Target, an arsenate reductase-like glutaredoxin family protein from Negativicoccus succinicivorans: MIQIIGTKKNRATQHALRFFKERRITFQWRDLTEKGLSRGELENIRSRLKTLPLDRESKAFRAAVRPGESFDPLTLALQEPLVLELPIVRTKTQVASGMAPERWQEMAREEAK

Starting design, an 84-residue minibinder: SPGETPREILRRVLREIREFRKGPASAAEIRRFAASLMEQVERAGRRIGPASLMTIVFALLDVYASANPAYLEEVEDAIEKHLQ

Predicted structure:
């Protein structure tokens, strides 16, 4: 089972969608412009990656966090999921963030079994 | 169990969740419960539809990761939507 979380305008997300479509691998698409992430989803992501993967250079992050301002990454991502490094690609056992084609390849091999 | 249809399995899982939520549970109990339900739902298999299967299993993985029984409501919602 593979879930791809992102936005259609995000270039790395476009690459992930193409990657799995070309390999005819079934996935659930989650568009963050339609529905944000729950606390449980964010906790799964953080647990697997050891951190919440933030894109500190994104427009969403810069609009939400002033330079030098302290913040809680979980609270921030609950309120504005576009601060995350997209796409988030999940399996039952793995999570990858951002442009991660080697991780997608590993996930594809697991799914083919 | 061998005689249950996929819909009967999901109705039973829904009842188990509702009963589990009535009392307190440790993080370990919540994780064991979520893992057990994932196994049962996956045995129902693709006969419940691949989209519904993915939604329910990912919701259970989120319960497992949080160890917070409040997120079982999301699992209930996903099952109820499938059964409608």
């Amino acid at each position: 089972m593979i879930q791809i979380i992102g936005t259609k305008k995000n270039r790395a997300t476009q690459h992930a969608l193409r990657f799995f479509k070309e390999r005819r691998i079934t996935f659930q698409w989650r568009d963050l412009t339609e529905k944000g992430l729950s606390r449980g989803e964010l906790e799964n992501i953080r647990s697997r990656l050891k951190t919440l993967p933030l894109d500190r250079e994104s427009k969403a992050f810069r609009a939400a966090v002033r330079p030098g301002e302290s913040f809680d990454p979980l609270t921030l991502a609950l309120q504005e999921p576009l601060v995350l490094e997209l796409p988030i690609v999940r399996t039952k056992t793995q999570v990858a963030s951002g442009m991660a084609p080697e991780r997608w390849q590993e996930m594809a091999r697991e799914e083919a079994k | 169990s061998p005689g249950e249809t996929p819909r009967e399995i999901l109705r039973r899982v829904l009842r188990e969740i509702r009963e589990f939520r009535k009392g307190p549970a440790s993080a370990a109990e919540i994780r064991r419960f979520a893992a057990s339900l994932m196994e049962q739902v996956e045995r129902a298999g693709r006969r419940i539809g691949p989209a519904s299967l993915m939604t329910i299993v990912f919701a259970l993985l989120d319960v497992y990761a949080s160890a917070n029984p409040a997120y079982l409501e999301e699992v209930e919602d996903a099952i109820e939507k499938h059964l409608q």

The binder's third helix lay across a site formed by the target's N-terminus, strand residues Q28 and R90, loop residues T91 and K92, and the helix containing G40 to N44. Binder helices 2 and 4 added contacts, including a salt bridge from E42 to target K92. All structures and outcomes here are computed predictions, untested by experiment. Below, residues belong to the binder unless marked as the target's.

## Candidate 1: Y64F

Y64, on helix 3, had no consistent contact with the target. Removing its hydroxyl left predicted binding about the same. Phenylalanine did not engage the target either, and the starting design stayed in place.

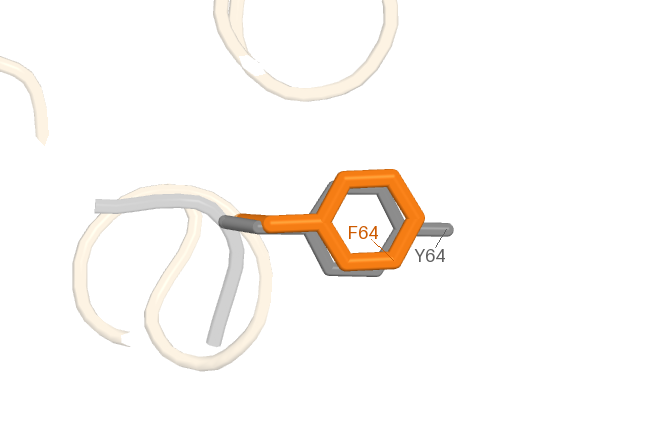
Y64F, with the old side chain gray and the new one orange; target residues, blue in close-ups, are too distant to appear. Throughout, dashed lines are the polar contacts of just the one model drawn; the text follows the consensus of the predictions, so the two can differ.

## Candidate 2: D62Y/E74T

D62, on helix 3, formed a salt bridge with target R90 and lay against target G40 and E41, while E74, on helix 4, grazed target S38. The pair was predicted to diminish binding, and the binder could not be placed reliably. Losing the salt bridge is a plausible cause, though neither mutation was isolated.

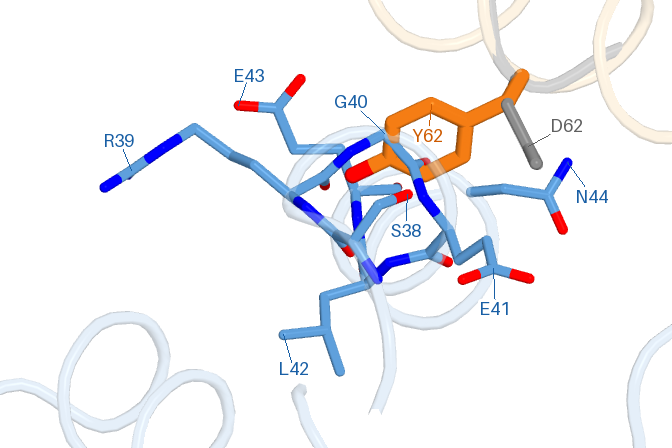
D62Y overlaid on the earlier pose, beside target S38 through N44.

## Candidate 3: S66N

S66, on helix 3, only brushed target E43. Predicted binding was weaker with asparagine, and the binding mode became uncertain. The larger side chain may have crowded the target helix, but so faint a contact explains little.

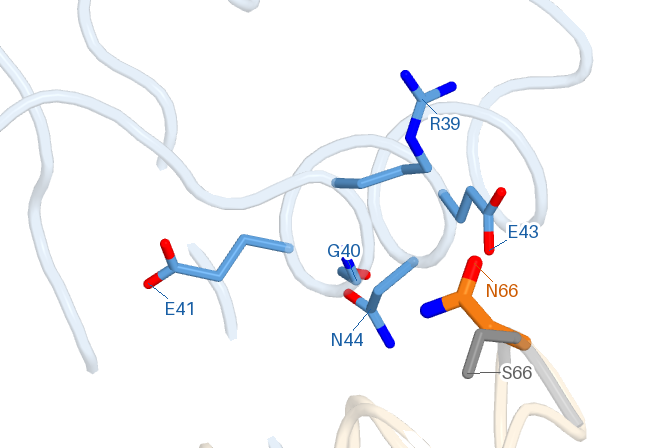
S66N overlaid on the earlier pose, near target G40, E43 and N44.

## Candidate 4: A65V

A65, on helix 3, rested against target N44. Valine was predicted to boost binding and was carried forward. It kept that contact, while hydrogen bonds appeared from D62 to target N44 and from Y71 to target E43. A little more nonpolar bulk probably seated the binder better against the target helix.

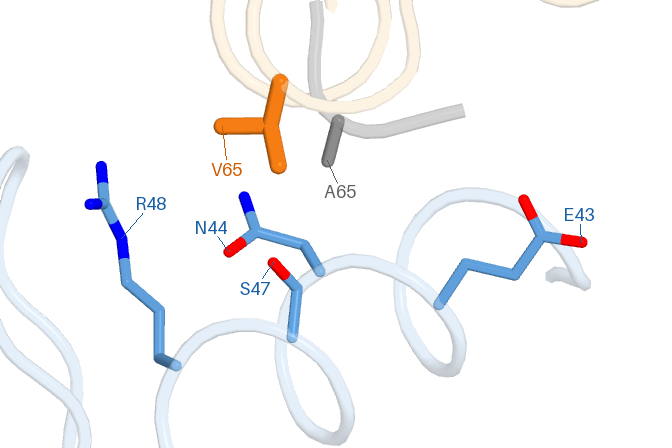
A65V with target E43, N44, S47 and R48.

## Candidate 5: F58I

F58, midway along helix 3, nestled among target M1, I2, Q3, R90 and T91. The isoleucine variant was predicted to bind far worse than the best design so far. No dependable arrangement emerged, suggesting that a shorter, branched side chain could not fill the ring's space.

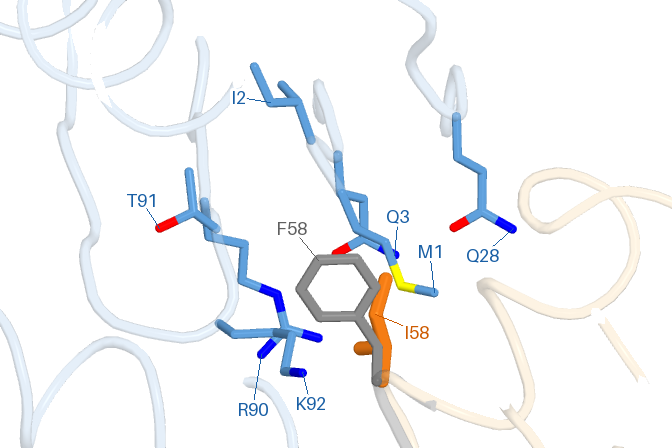
F58I overlaid on the earlier pose, among target M1, I2, Q3, R90 and T91.

## Candidate 6: L61I

L61, on helix 3, leaned on target K92. Its isomer was predicted to stabilize the complex and joined A65V in the best design so far. I61 touched the same lysine, E74 gained a hydrogen bond to the backbone of target G40, and K81 approached the like-charged target K35. Branching nearer the backbone may have adjusted the fit.

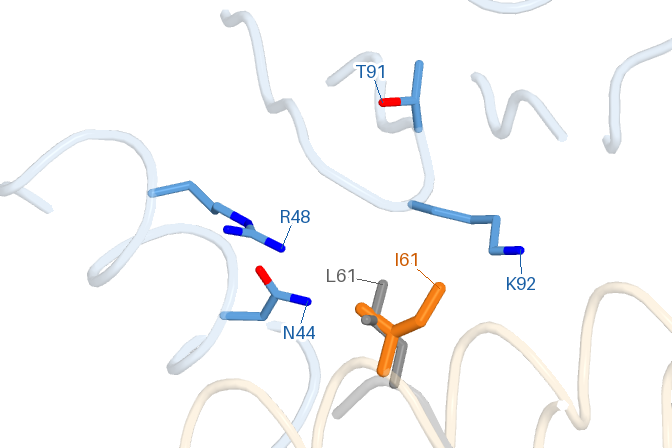
L61I with target N44, R48, T91 and K92.

## Candidate 7: D62S/E74I

D62 now bonded to both target R90 and N44, and E74 hydrogen-bonded to target S38 and G40. Replacing both was predicted to be severely damaging, and the binder had no well-defined placement. Serine cannot form a salt bridge and isoleucine's side chain cannot hydrogen-bond, so either loss could have contributed.

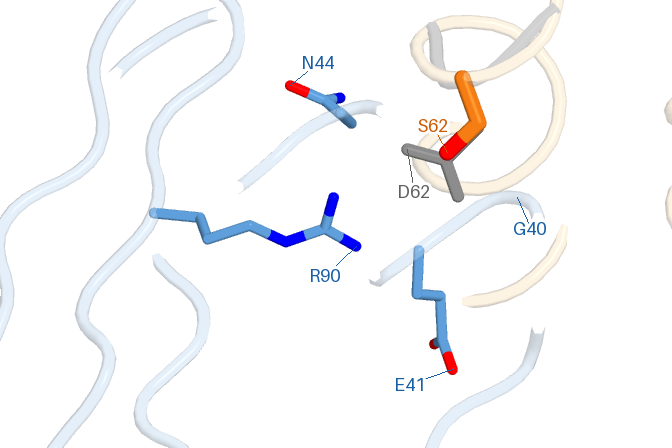
D62S overlaid on the earlier pose, facing target G40, E41, N44 and R90.

## Candidate 8: T55Y

T55, early in helix 3, hydrogen-bonded to target Q28. With tyrosine, predicted binding was weaker. The ring lay against that glutamine without the bond. Also lost were A51's backbone bond to target Q28, L53's contact with target M1 and E74's bond to target G40, suggesting that the bulk shifted the binder.

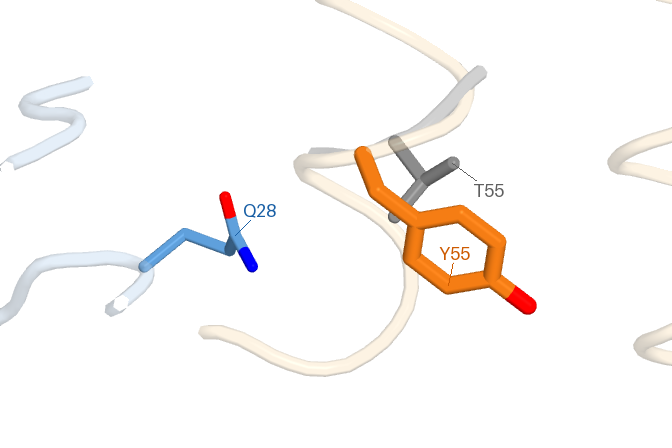
T55Y beside target Q28.

## Candidate 9: D62N

D62 paired with target R90 but also sat near the negative charge of target E41. Its neutral amide counterpart was predicted to destabilize the complex greatly, leaving no trustworthy pose. Because asparagine is nearly the same size, the charge probably mattered, with attraction to the arginine outweighing repulsion from the glutamate.

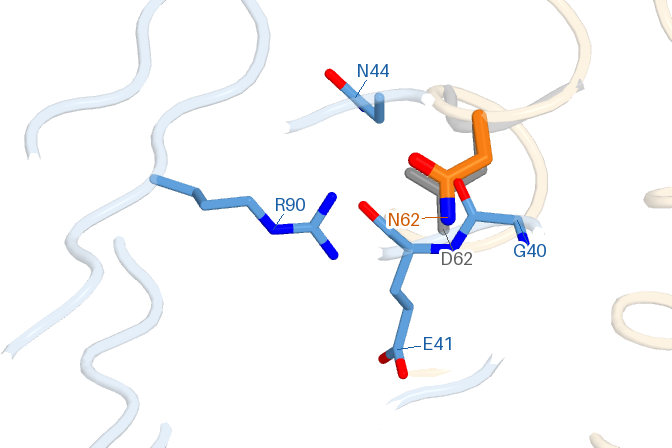
D62N overlaid on the earlier pose, with target G40, E41, N44 and R90.

## Candidate 10: F58Y

F58 sat between the target's N-terminal residues and target R90 and T91. Adding a hydroxyl made predicted binding much weaker, and the binder's position became unclear. The pocket may have offered that polar group neither room nor a hydrogen-bonding partner.

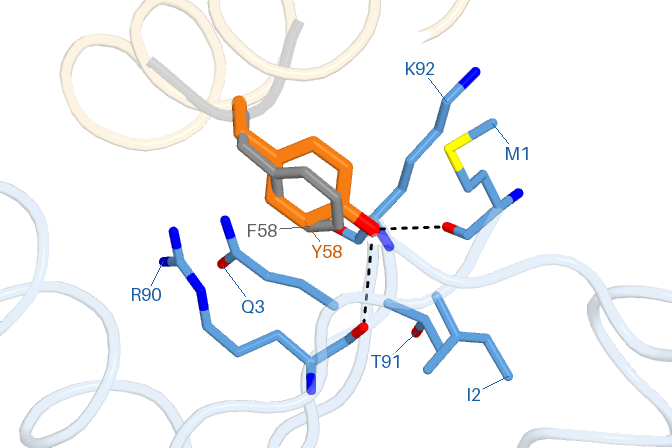
F58Y among target M1, I2, Q3, R90 and T91.

## Candidate 11: T55Y/V57H

On helix 3, T55 bonded to target Q28 and V57 touched target M1. This candidate was predicted to bind far worse and could not be positioned with confidence. T55Y alone had cost less, so histidine likely added harm, perhaps by putting a polar ring against the methionine.

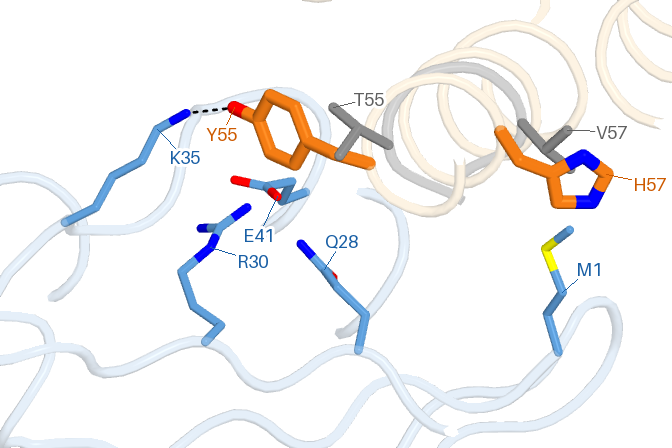
T55Y/V57H with target residues including M1, Q28 and R30.

## Candidate 12: V65K/Y71N

V65 met target N44, while Y71, on helix 4, covered target R39, G40 and E43. Together the mutations were predicted to diminish binding sharply. No reliable complex formed in the prediction. Introducing a long, charged side chain, removing the ring's broad surface, or both could have been responsible.

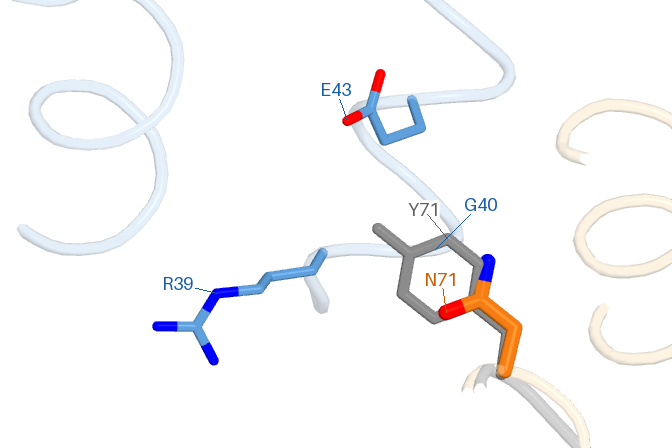
Y71N overlaid on the earlier pose, near target R39, G40 and E43.

## Candidate 13: I30V/Y64F

Neither I30, on helix 2, nor Y64 made lasting contact with the target. The combination was predicted to be advantageous, and both mutations were kept. The new residues also stayed off the target, while E74's bond to target G40 and K81's proximity to target K35 disappeared. These contacts do not clearly explain the gain. Y64F had been neutral in an earlier background, but I30V was never tried alone.

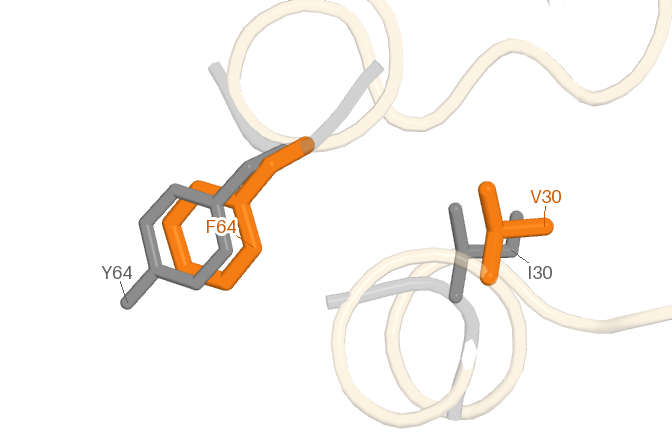
I30V/Y64F, with no target residue near enough to draw.

## Candidate 14: E74D

E74 still hydrogen-bonded to target S38. Predicted binding was stronger with the shorter acid, which entered the best design so far. D74 only skimmed that serine, so the bond was apparently dispensable, though the contacts leave the improvement unexplained.

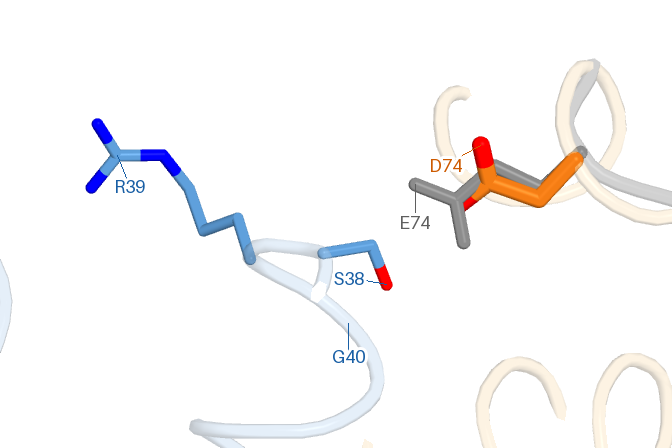
E74D beside target S38, R39 and G40.

## Candidate 15: D62M

D62 retained its salt bridge to target R90 and hydrogen bond to target N44. Methionine was predicted to be highly damaging, with no settled binding mode. A longer, nonpolar side chain presumably could replace neither interaction.

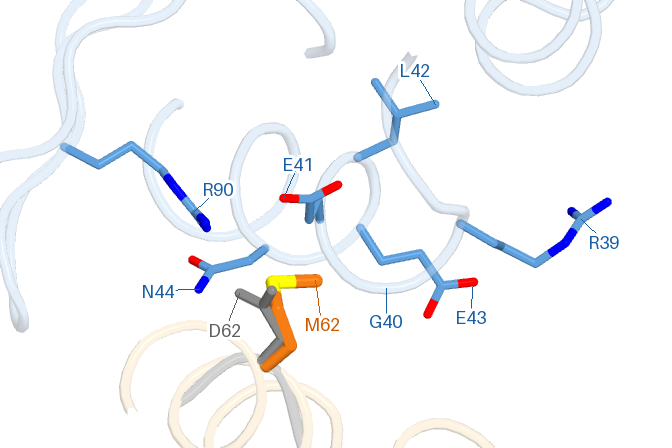
D62M overlaid on the earlier pose, near target G40, E41, N44 and R90.

## Candidate 16: M54L

M54, early in helix 3, lay against target M1 and Q28. The leucine variant was predicted to bind worse. It touched the same residues, so the contacts give no clear reason; methionine's flexible, unbranched chain may have followed the surface more closely.

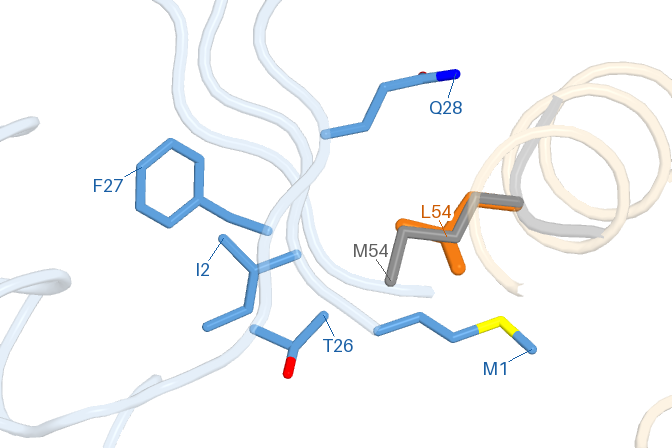
M54L with target M1, T26, F27 and Q28.

## Candidate 17: I61F/D62N

I61 contacted target K92, and D62 engaged target R90 and N44. Predicted binding was far weaker for the double mutant, whose placement was uncertain. D62N alone had already carried a large penalty, so phenylalanine's own effect could not be read.

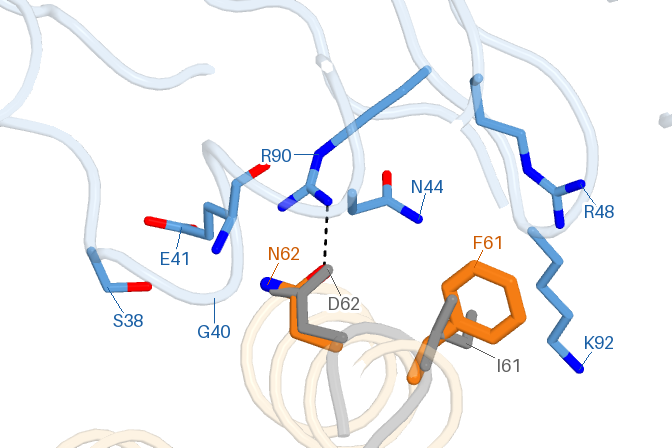
I61F/D62N with target E41, N44, R48, R90 and K92.

## Candidate 18: F58W

F58 was in contact with target M1, Q3, R90 and T91. Tryptophan was predicted to destabilize the complex severely. It kept those neighbors and reached target I2, but L53 lost touch with target M1. The larger ring probably fitted poorly, consistent with a pocket selective for phenylalanine's shape.

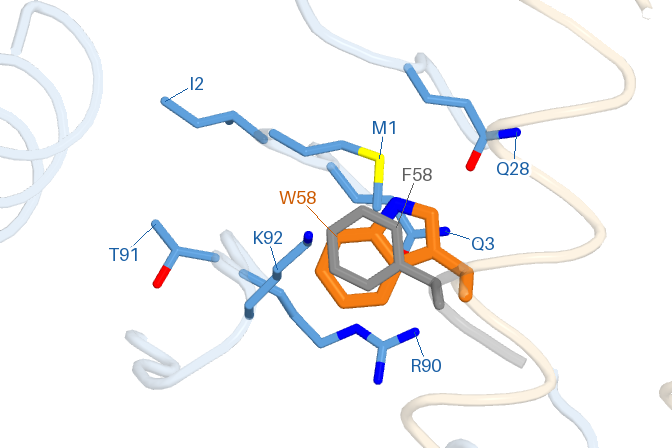
F58W among target M1, I2, Q3, R90 and T91.

## The best design and what the target favors

The overall best was candidate 14, carrying I30V/L61I/Y64F/A65V/E74D, and it was predicted to bind far better than the start.

Final sequence: SPGETPREILRRVLREIREFRKGPASAAEVRRFAASLMEQVERAGRRIGPASLMTIVFALIDVFVSANPAYLEDVEDAIEKHLQ

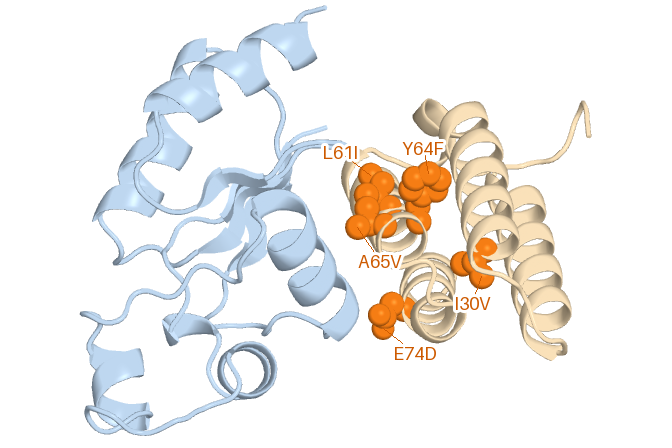
The final complex, with the target pale blue, the binder pale orange and side chains that differ from the start as orange spheres.

The predictions favor an interface built on two helix 3 anchors: phenylalanine at 58, between the target's N-terminus and target R90 and T91, and aspartate at 62, bonding to target R90 and N44. Around them, they favor compact, branched nonpolar residues, with I61 against target K92 and V65 against target N44. Target M1 suits the nonpolar cluster of L53, M54 and V57, and target Q28 suits a small hydrogen-bonding partner such as T55.

At the edges, the predictions prefer aspartate to glutamate at 74. Y71 on the target helix and the salt bridge from E42 to target K92 persisted, though neither was tested alone.

The changes to avoid, by these predictions, are removing the charge at 62, altering the ring at 58, and putting tyrosine at 55, asparagine at 66 or leucine at 54. At the anchors, even substitutions as conservative as F58Y and D62N carried a large predicted cost.